Substitutions in an antibody Fv designed against a Clostridia eL8/eL30/eS12/Gadd45 domain protein

The starting design is an antibody Fv that sits across a largely helical, arginine-rich face of its target, a ribosomal protein eL8/eL30/eS12/Gadd45 domain-containing protein from Clostridia. All structures and outcomes here are computed predictions, plausible but untested by experiment.

Target sequence: MEIKNNTRLYGMLGFAMRAGRVIIGTEIVCSSMSRRGKDSPKLVLVSFTASAGTKKKVLTKSEFYHIDCIVIDIDSGELGRLLGKTYAPTVIAITDERFADEIKRAIGSDNQGGDQ

Starting design: VH: DVQLQESGPSLVKPSQTLSLTCSVTGDLITDGFWSWIRKFPGNRLEYMGYVFPTGHTEYNPSLKSRISITRDTSKNQYYLDLNSVTTEDTATYYCANLWLDYWGQGTLVTVSA VL: DIVLTQSPATLSVTPGNSVSLSCRASQSVYDLLHWYQQKSHESPRLLIKYATELESGIPSRFSGSGSGTDFTLSINSVETEDFGMYFCQQSSWFLATFGGGTKLEIK

Numbering is sequential along each chain and follows no antibody scheme. VH Tyr50, VH Phe52, VH Leu98 and VL Phe94 gather around target Phe15, while VH Trp99 lies against target Arg98, Phe99 and Glu102. Salt bridges join VH Asp31, Glu58 and Asp101 to target Lys38, Arg18 and Arg98 respectively, and VL Asp31 and Glu53 to target Arg8 and Arg105. Each mutant is made from and compared with the reference, the best design so far.

1. What happens with VH Asn97 to Thr, VL Tyr30 to Glu and VL Tyr50 to Phe? Result: Predicted affinity falls, and the starting design remains the reference. There, VL Tyr30 rests on target Arg8, VL Tyr50 hydrogen-bonds to target Glu102, and VH Asn97 grazes target Arg98. The mutant cannot be placed reliably, so its contacts are unknown. Losing the ring at VL 30 or the hydroxyl at VL 50 may matter, but the three effects cannot be separated.

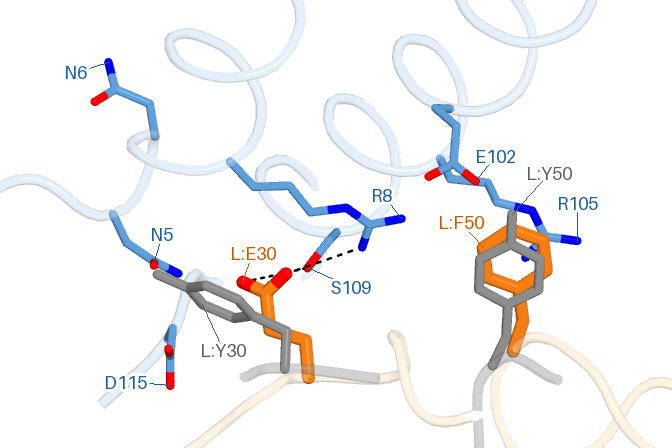
VL Tyr50 to Phe and VL Tyr30 to Glu near target Arg8, Glu102 and Arg105, with old side chains gray, new ones orange and target residues blue. Each close-up shows one of several predicted models, with close polar atoms joined by dashes; the text counts only contacts that most of the models share.

2. What does VH Leu98 to Gln do? Result: Predicted affinity falls sharply, so leucine stays. It lies against target Phe15, whereas the mutant has no dependable pose. Glutamine is of similar size, but its polar amide is probably a poor partner for the aromatic ring.

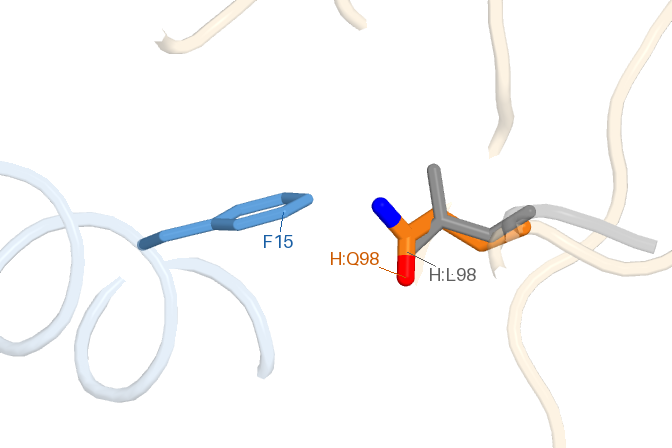
VH Leu98 to Gln beside target Phe15.

3. How does the design respond to VH Phe33 to Glu, VH Phe52 to Leu and VL Trp93 to Leu? Result: Predicted affinity rises greatly, and all three substitutions enter the reference. VH Phe33 touches target Ala19, Arg21 and Phe99; glutamate keeps the last of these contacts and forms a salt bridge with the arginine, although it comes close to the like charge of target Asp96. VH Leu52 covers target Phe15, Arg18 and Ala19, as phenylalanine does. VL Leu93 reaches target Arg8, Gly11 and Met12, where tryptophan has no consistent contact. Elsewhere, VH Pro53 moves from target Arg21 to Ala19, and VH Glu58 loses its salt bridge. The new charge pair plausibly helps, but no single substitution can take the credit.

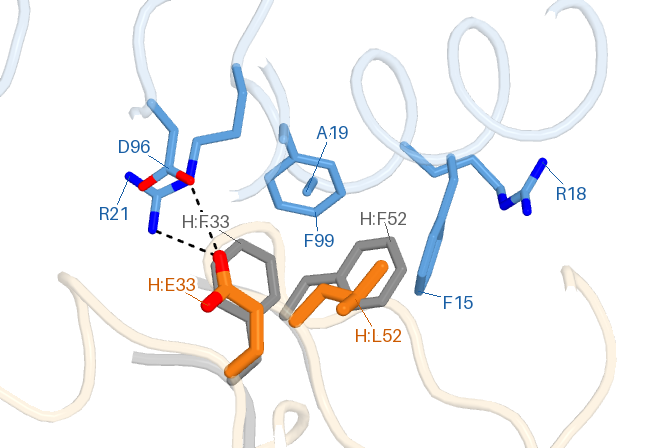
VH Phe33 to Glu and VH Phe52 to Leu with target Phe15, Arg18, Ala19, Arg21, Asp96 and Phe99.

4. What follows from VH Gly32 to Asp, VH Leu52 to Met and VL Leu32 to Asn? Result: There is a large fall in predicted affinity, and none is kept. VH Asp32, like glycine, only brushes target Arg21. VH Met52 retains target Phe15 and Ala19 but loses Arg18, and VL Asn32 hardly reaches target Arg8, on which leucine rests. The Fv shifts, losing packing between VH Leu98 and target Phe15, VH Asp31 and target Lys38, and VL Tyr50 and target Glu102. This widespread loosening may explain the fall.

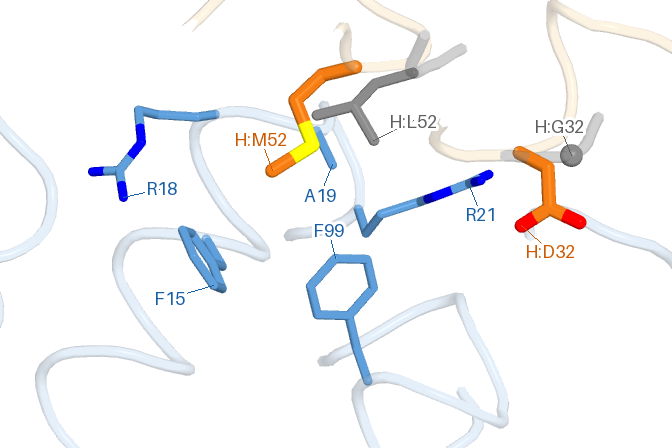
VH Leu52 to Met and VH Gly32 to Asp near target Phe15, Arg18, Ala19 and Arg21.

5. What is the effect of VH Glu33 to Asp? Result: Predicted affinity falls steeply, and glutamate is retained. Both acids pair with target Arg21 and sit near target Asp96, but aspartate, one methylene shorter, loses the contact with target Phe99. VH Pro53 gains a contact with target Arg21 without making up the difference. Reach seems to matter here as well as charge.

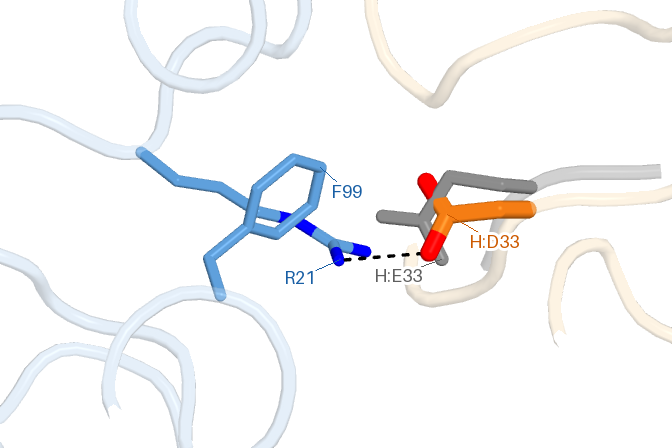
VH Glu33 to Asp with target Arg21 and Phe99.

6. How does VH Asn97 to Trp fare? Result: Predicted affinity falls a long way, leaving the reference unchanged. Asparagine only skims target Arg98, and the mutant has no trustworthy placement. The bulky indole may disturb the loop carrying VH Leu98 and Trp99, though no contacts are available to show this.

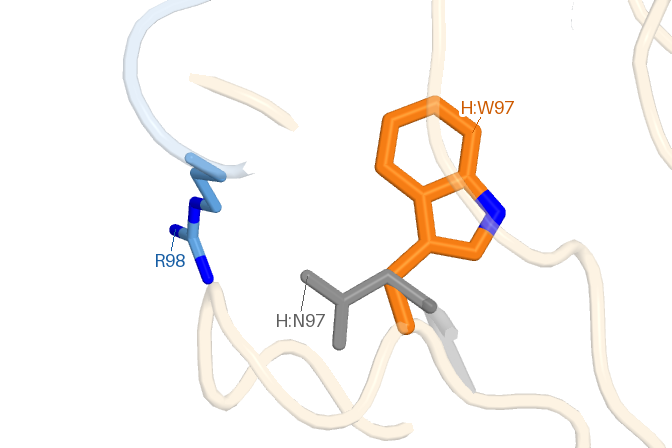
VH Asn97 to Trp, overlaid on the reference pose, near target Arg98.

7. What comes of VH His56 to Asn? Result: Predicted affinity rises, and this mutant becomes the reference. Histidine leans on target Arg18, while asparagine hydrogen-bonds to that residue's backbone. VH Tyr50 also gains a hydrogen bond to the same arginine. Meanwhile VL Phe94 settles onto target Gly11 and Phe15, and VL Leu93 loses its contacts. A compact amide appears well suited to the backbone at the end of this target helix.

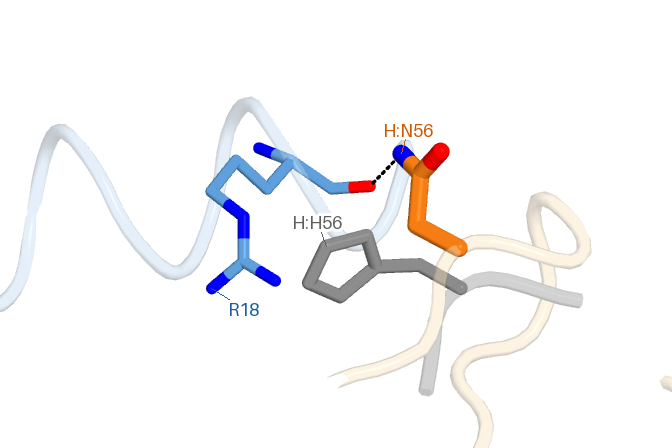
VH His56 to Asn beside target Arg18.

8. What does VL Phe94 to Leu do? Result: It brings a sharp fall in predicted affinity and is not carried forward. Phenylalanine spans target Gly11 and Phe15, but leucine reaches only the latter. A new salt bridge from VL Asp31 to target Arg105 does not compensate. Glycine leaves a shallow hollow on a helix, and the likely cost is that nothing in this mutant takes over covering it.

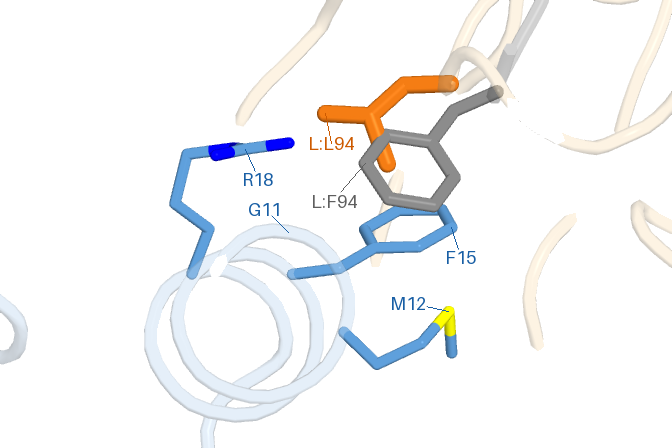
VL Phe94 to Leu with target Gly11, Met12, Phe15 and Arg18.

9. What happens with VH Trp99 to Gln? Result: Predicted affinity falls heavily, so tryptophan stays. Its broad ring lies across target Arg98, Phe99 and Glu102. The mutant's position is uncertain, but a smaller, flexible amide probably cannot supply the same packing surface.

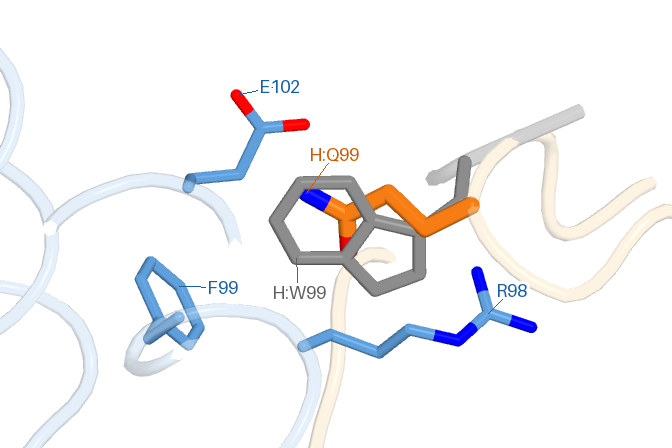
VH Trp99 to Gln, overlaid on the reference pose, with target Arg98, Phe99 and Glu102.

10. How do VH Leu52 to Ile, VL Leu32 to Met and VL Phe94 to Asp act together? Result: Predicted affinity falls far below that of the reference, which stands. VH Ile52 keeps target Ala19 but loses Phe15 and Arg18. VL Asp94 trades packing on target Gly11 and Phe15 for a backbone hydrogen bond to target Arg18. In a shifted pose, VL Met32 leaves target Arg8 for Gly11, Met12 and Phe15, and VH Trp99 also reaches target Phe15. However, VH Tyr50 loses both its contacts and VH Glu33 leaves target Phe99. The rearranged packing seems a poor replacement for the old.

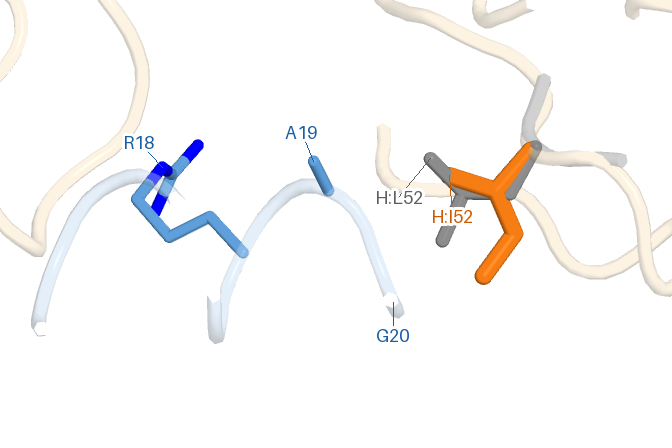
VH Leu52 to Ile, with the reference overlaid on the mutant's pose, near target Arg18, Ala19 and Gly20.

11. What about VH Tyr50 to Glu, VH Asn97 to Val and VL Phe94 to Ile? Result: The fall in predicted affinity is large, and all three are discarded. No reliable pose emerges. The substitutions remove two aromatic rings from around target Phe15, along with the hydroxyl that bonds to target Arg18. Those losses are plausible causes, although VH Asn97 may also matter despite its marginal contact.

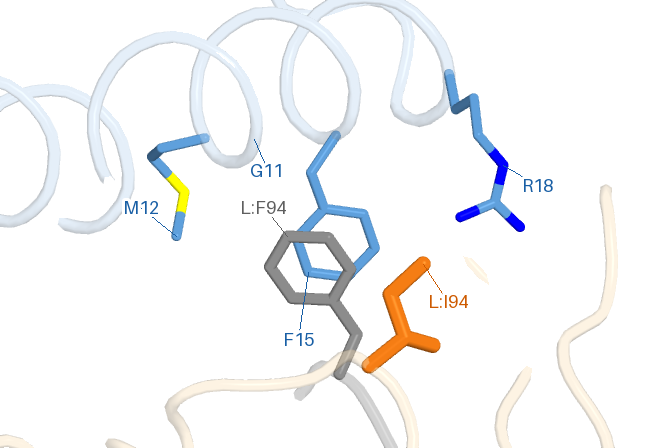
VL Phe94 to Ile, overlaid on the reference pose, with target Gly11, Met12, Phe15 and Arg18.

12. What follows from VH Asp101 to Lys, VL Tyr30 to Phe and VL Phe94 to Arg? Result: Predicted affinity falls steeply, and the reference holds. The new contacts cannot be assigned with confidence. Lysine reverses the charge that pairs with target Arg98, arginine replaces the ring over target Gly11 and Phe15, and VL 30 loses its hydroxyl beside target Arg8. Two added positive charges probably suit this basic surface poorly.

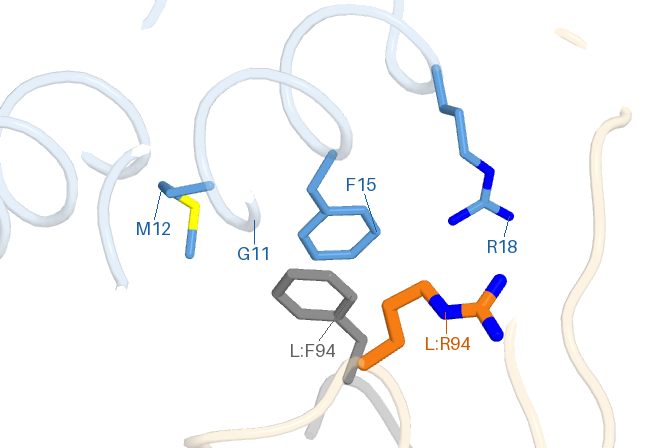
VL Phe94 to Arg, overlaid on the reference pose, with target Gly11, Met12, Phe15 and Arg18.

13. What is the effect of VH Asp31 to Asn, VH Asn56 to Ser and VL Tyr30 to Phe? Result: Predicted affinity falls, and the mutant is set aside. VH Asn31 keeps the backbone hydrogen bond to target Arg21 and touches target Lys38, but lacks the charge for a salt bridge. VH Ser56 hydrogen-bonds to target Arg18, though no longer to its backbone. VL Phe30 leaves target Arg8 and only grazes target Asn5, while VL Asp31 loses its salt bridge to that arginine. The two missing charge pairs may account for the fall.

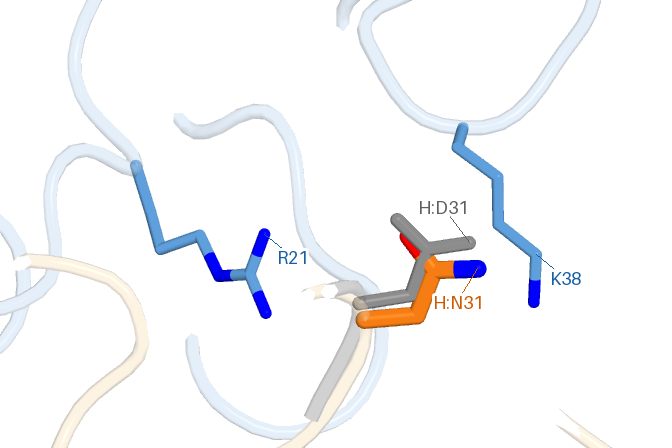
VH Asp31 to Asn with target Arg21 and Lys38.

14. How does the design respond to VH Thr54 to Trp, VL Leu32 to Tyr and VL Phe94 to Gln? Result: Predicted affinity falls greatly, so none is adopted. VH Trp54 lies on target Gly20, giving up threonine's contact with target Ala19 and its hydrogen bond to the target Arg18 backbone. VL Tyr32 touches target Arg105 as well as Arg8. VL Gln94 keeps target Phe15 and bonds to target Arg18, but leaves target Gly11. As the Fv moves, VL Tyr30 and Asp31 abandon target Arg8 for target Asn5 and Arg105 respectively, and VH Trp99 gains target Met12. The new contacts apparently do not repay those lost.

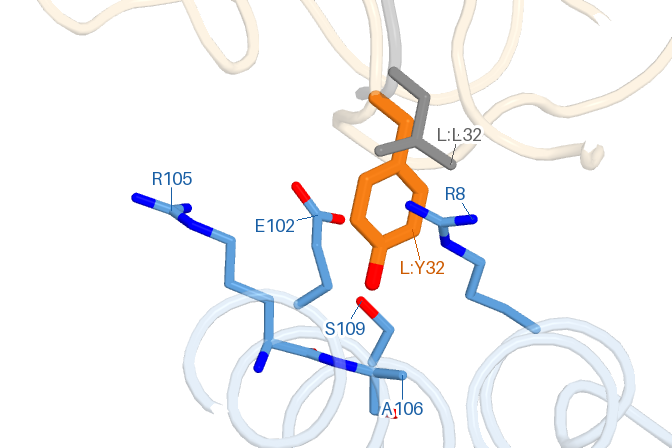
VL Leu32 to Tyr near target Arg8, Glu102 and Arg105.

15. What comes of VL Leu32 to Ser, VL Leu93 to Trp and VL Phe94 to Leu? Result: Predicted affinity rises, and the reference takes all three. VL Ser32 replaces packing against target Arg8 with a hydrogen bond. Whereas VL Leu93 has no lasting contact, tryptophan spreads over target Thr7, Arg8, Gly11, Met12 and Phe15, and VL Leu94 makes no consistent contact. Salt bridges form from VH Glu58 to target Arg18 and from VL Asp31 to target Arg105. VL Leu94 is costly alone in mutant 8, and VL Trp93 is idle beside VL Phe94 in the starting design. This suggests that the patch takes one large ring from either position, although the serine's share is not isolated.

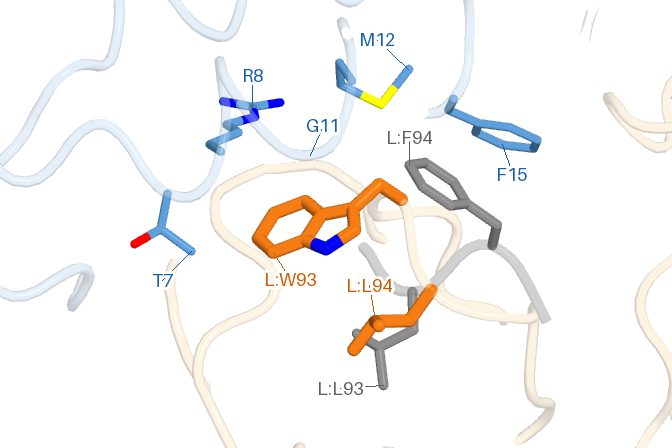
VL Leu93 to Trp and VL Phe94 to Leu, with the earlier design overlaid on the mutant's pose, against target Thr7, Arg8, Gly11, Met12 and Phe15.

Mutant 15 is the best design overall, with a confidently modelled interface and predicted affinity far above that of the start. It carries VH Phe33 to Glu, VH Phe52 to Leu, VH His56 to Asn, VL Leu32 to Ser and VL Phe94 to Leu, while VL 93 is back to its original tryptophan.

Final design: VH: DVQLQESGPSLVKPSQTLSLTCSVTGDLITDGEWSWIRKFPGNRLEYMGYVLPTGNTEYNPSLKSRISITRDTSKNQYYLDLNSVTTEDTATYYCANLWLDYWGQGTLVTVSA VL: DIVLTQSPATLSVTPGNSVSLSCRASQSVYDSLHWYQQKSHESPRLLIKYATELESGIPSRFSGSGSGTDFTLSINSVETEDFGMYFCQQSSWLLATFGGGTKLEIK

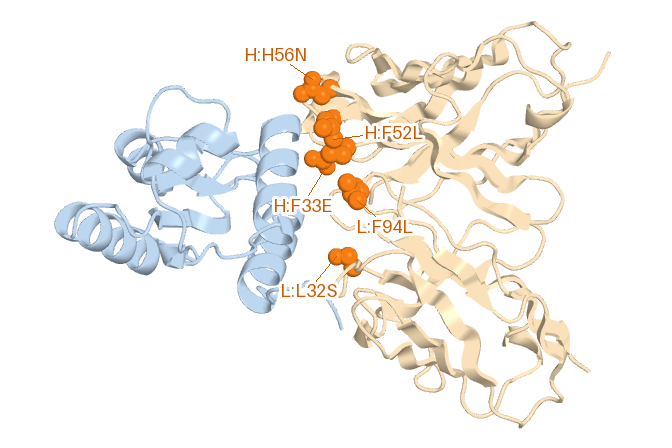
The whole final complex, with the target pale blue, the binder pale orange and side chains that differ from the start as orange spheres.

What does this target want from a binder? The predictions favor nonpolar cover for target Phe15 from VH Tyr50, Leu52 and Leu98, and the broad ring of VH Trp99 over target Arg98, Phe99 and Glu102. They also favor a large aromatic side chain across target Gly11 and Phe15, best supplied here by VL Trp93 in company with VL Ser32 and Leu94.

Around this core, they favor acids facing the target's basic residues: VH Asp31 for Lys38, VH Glu33 for Arg21, VH Glu58 for Arg18, VH Asp101 for Arg98, VL Asp31 for Arg8 and Arg105, and VL Glu53 for Arg105. Hydrogen bonds complete the fit, from VH Thr54 and Asn56 to the target Arg18 backbone, VL Ser32 to target Arg8, and VL Tyr50 to target Glu102.

The predictions disfavor glutamine at VH 98 or 99, a shorter acid at VH 33, tryptophan at VH 97, and removing the ring at VL 94 without a neighboring one to take over. Neutralizing or reversing the paired acids also looks unfavorable, though that evidence comes only from combined substitutions.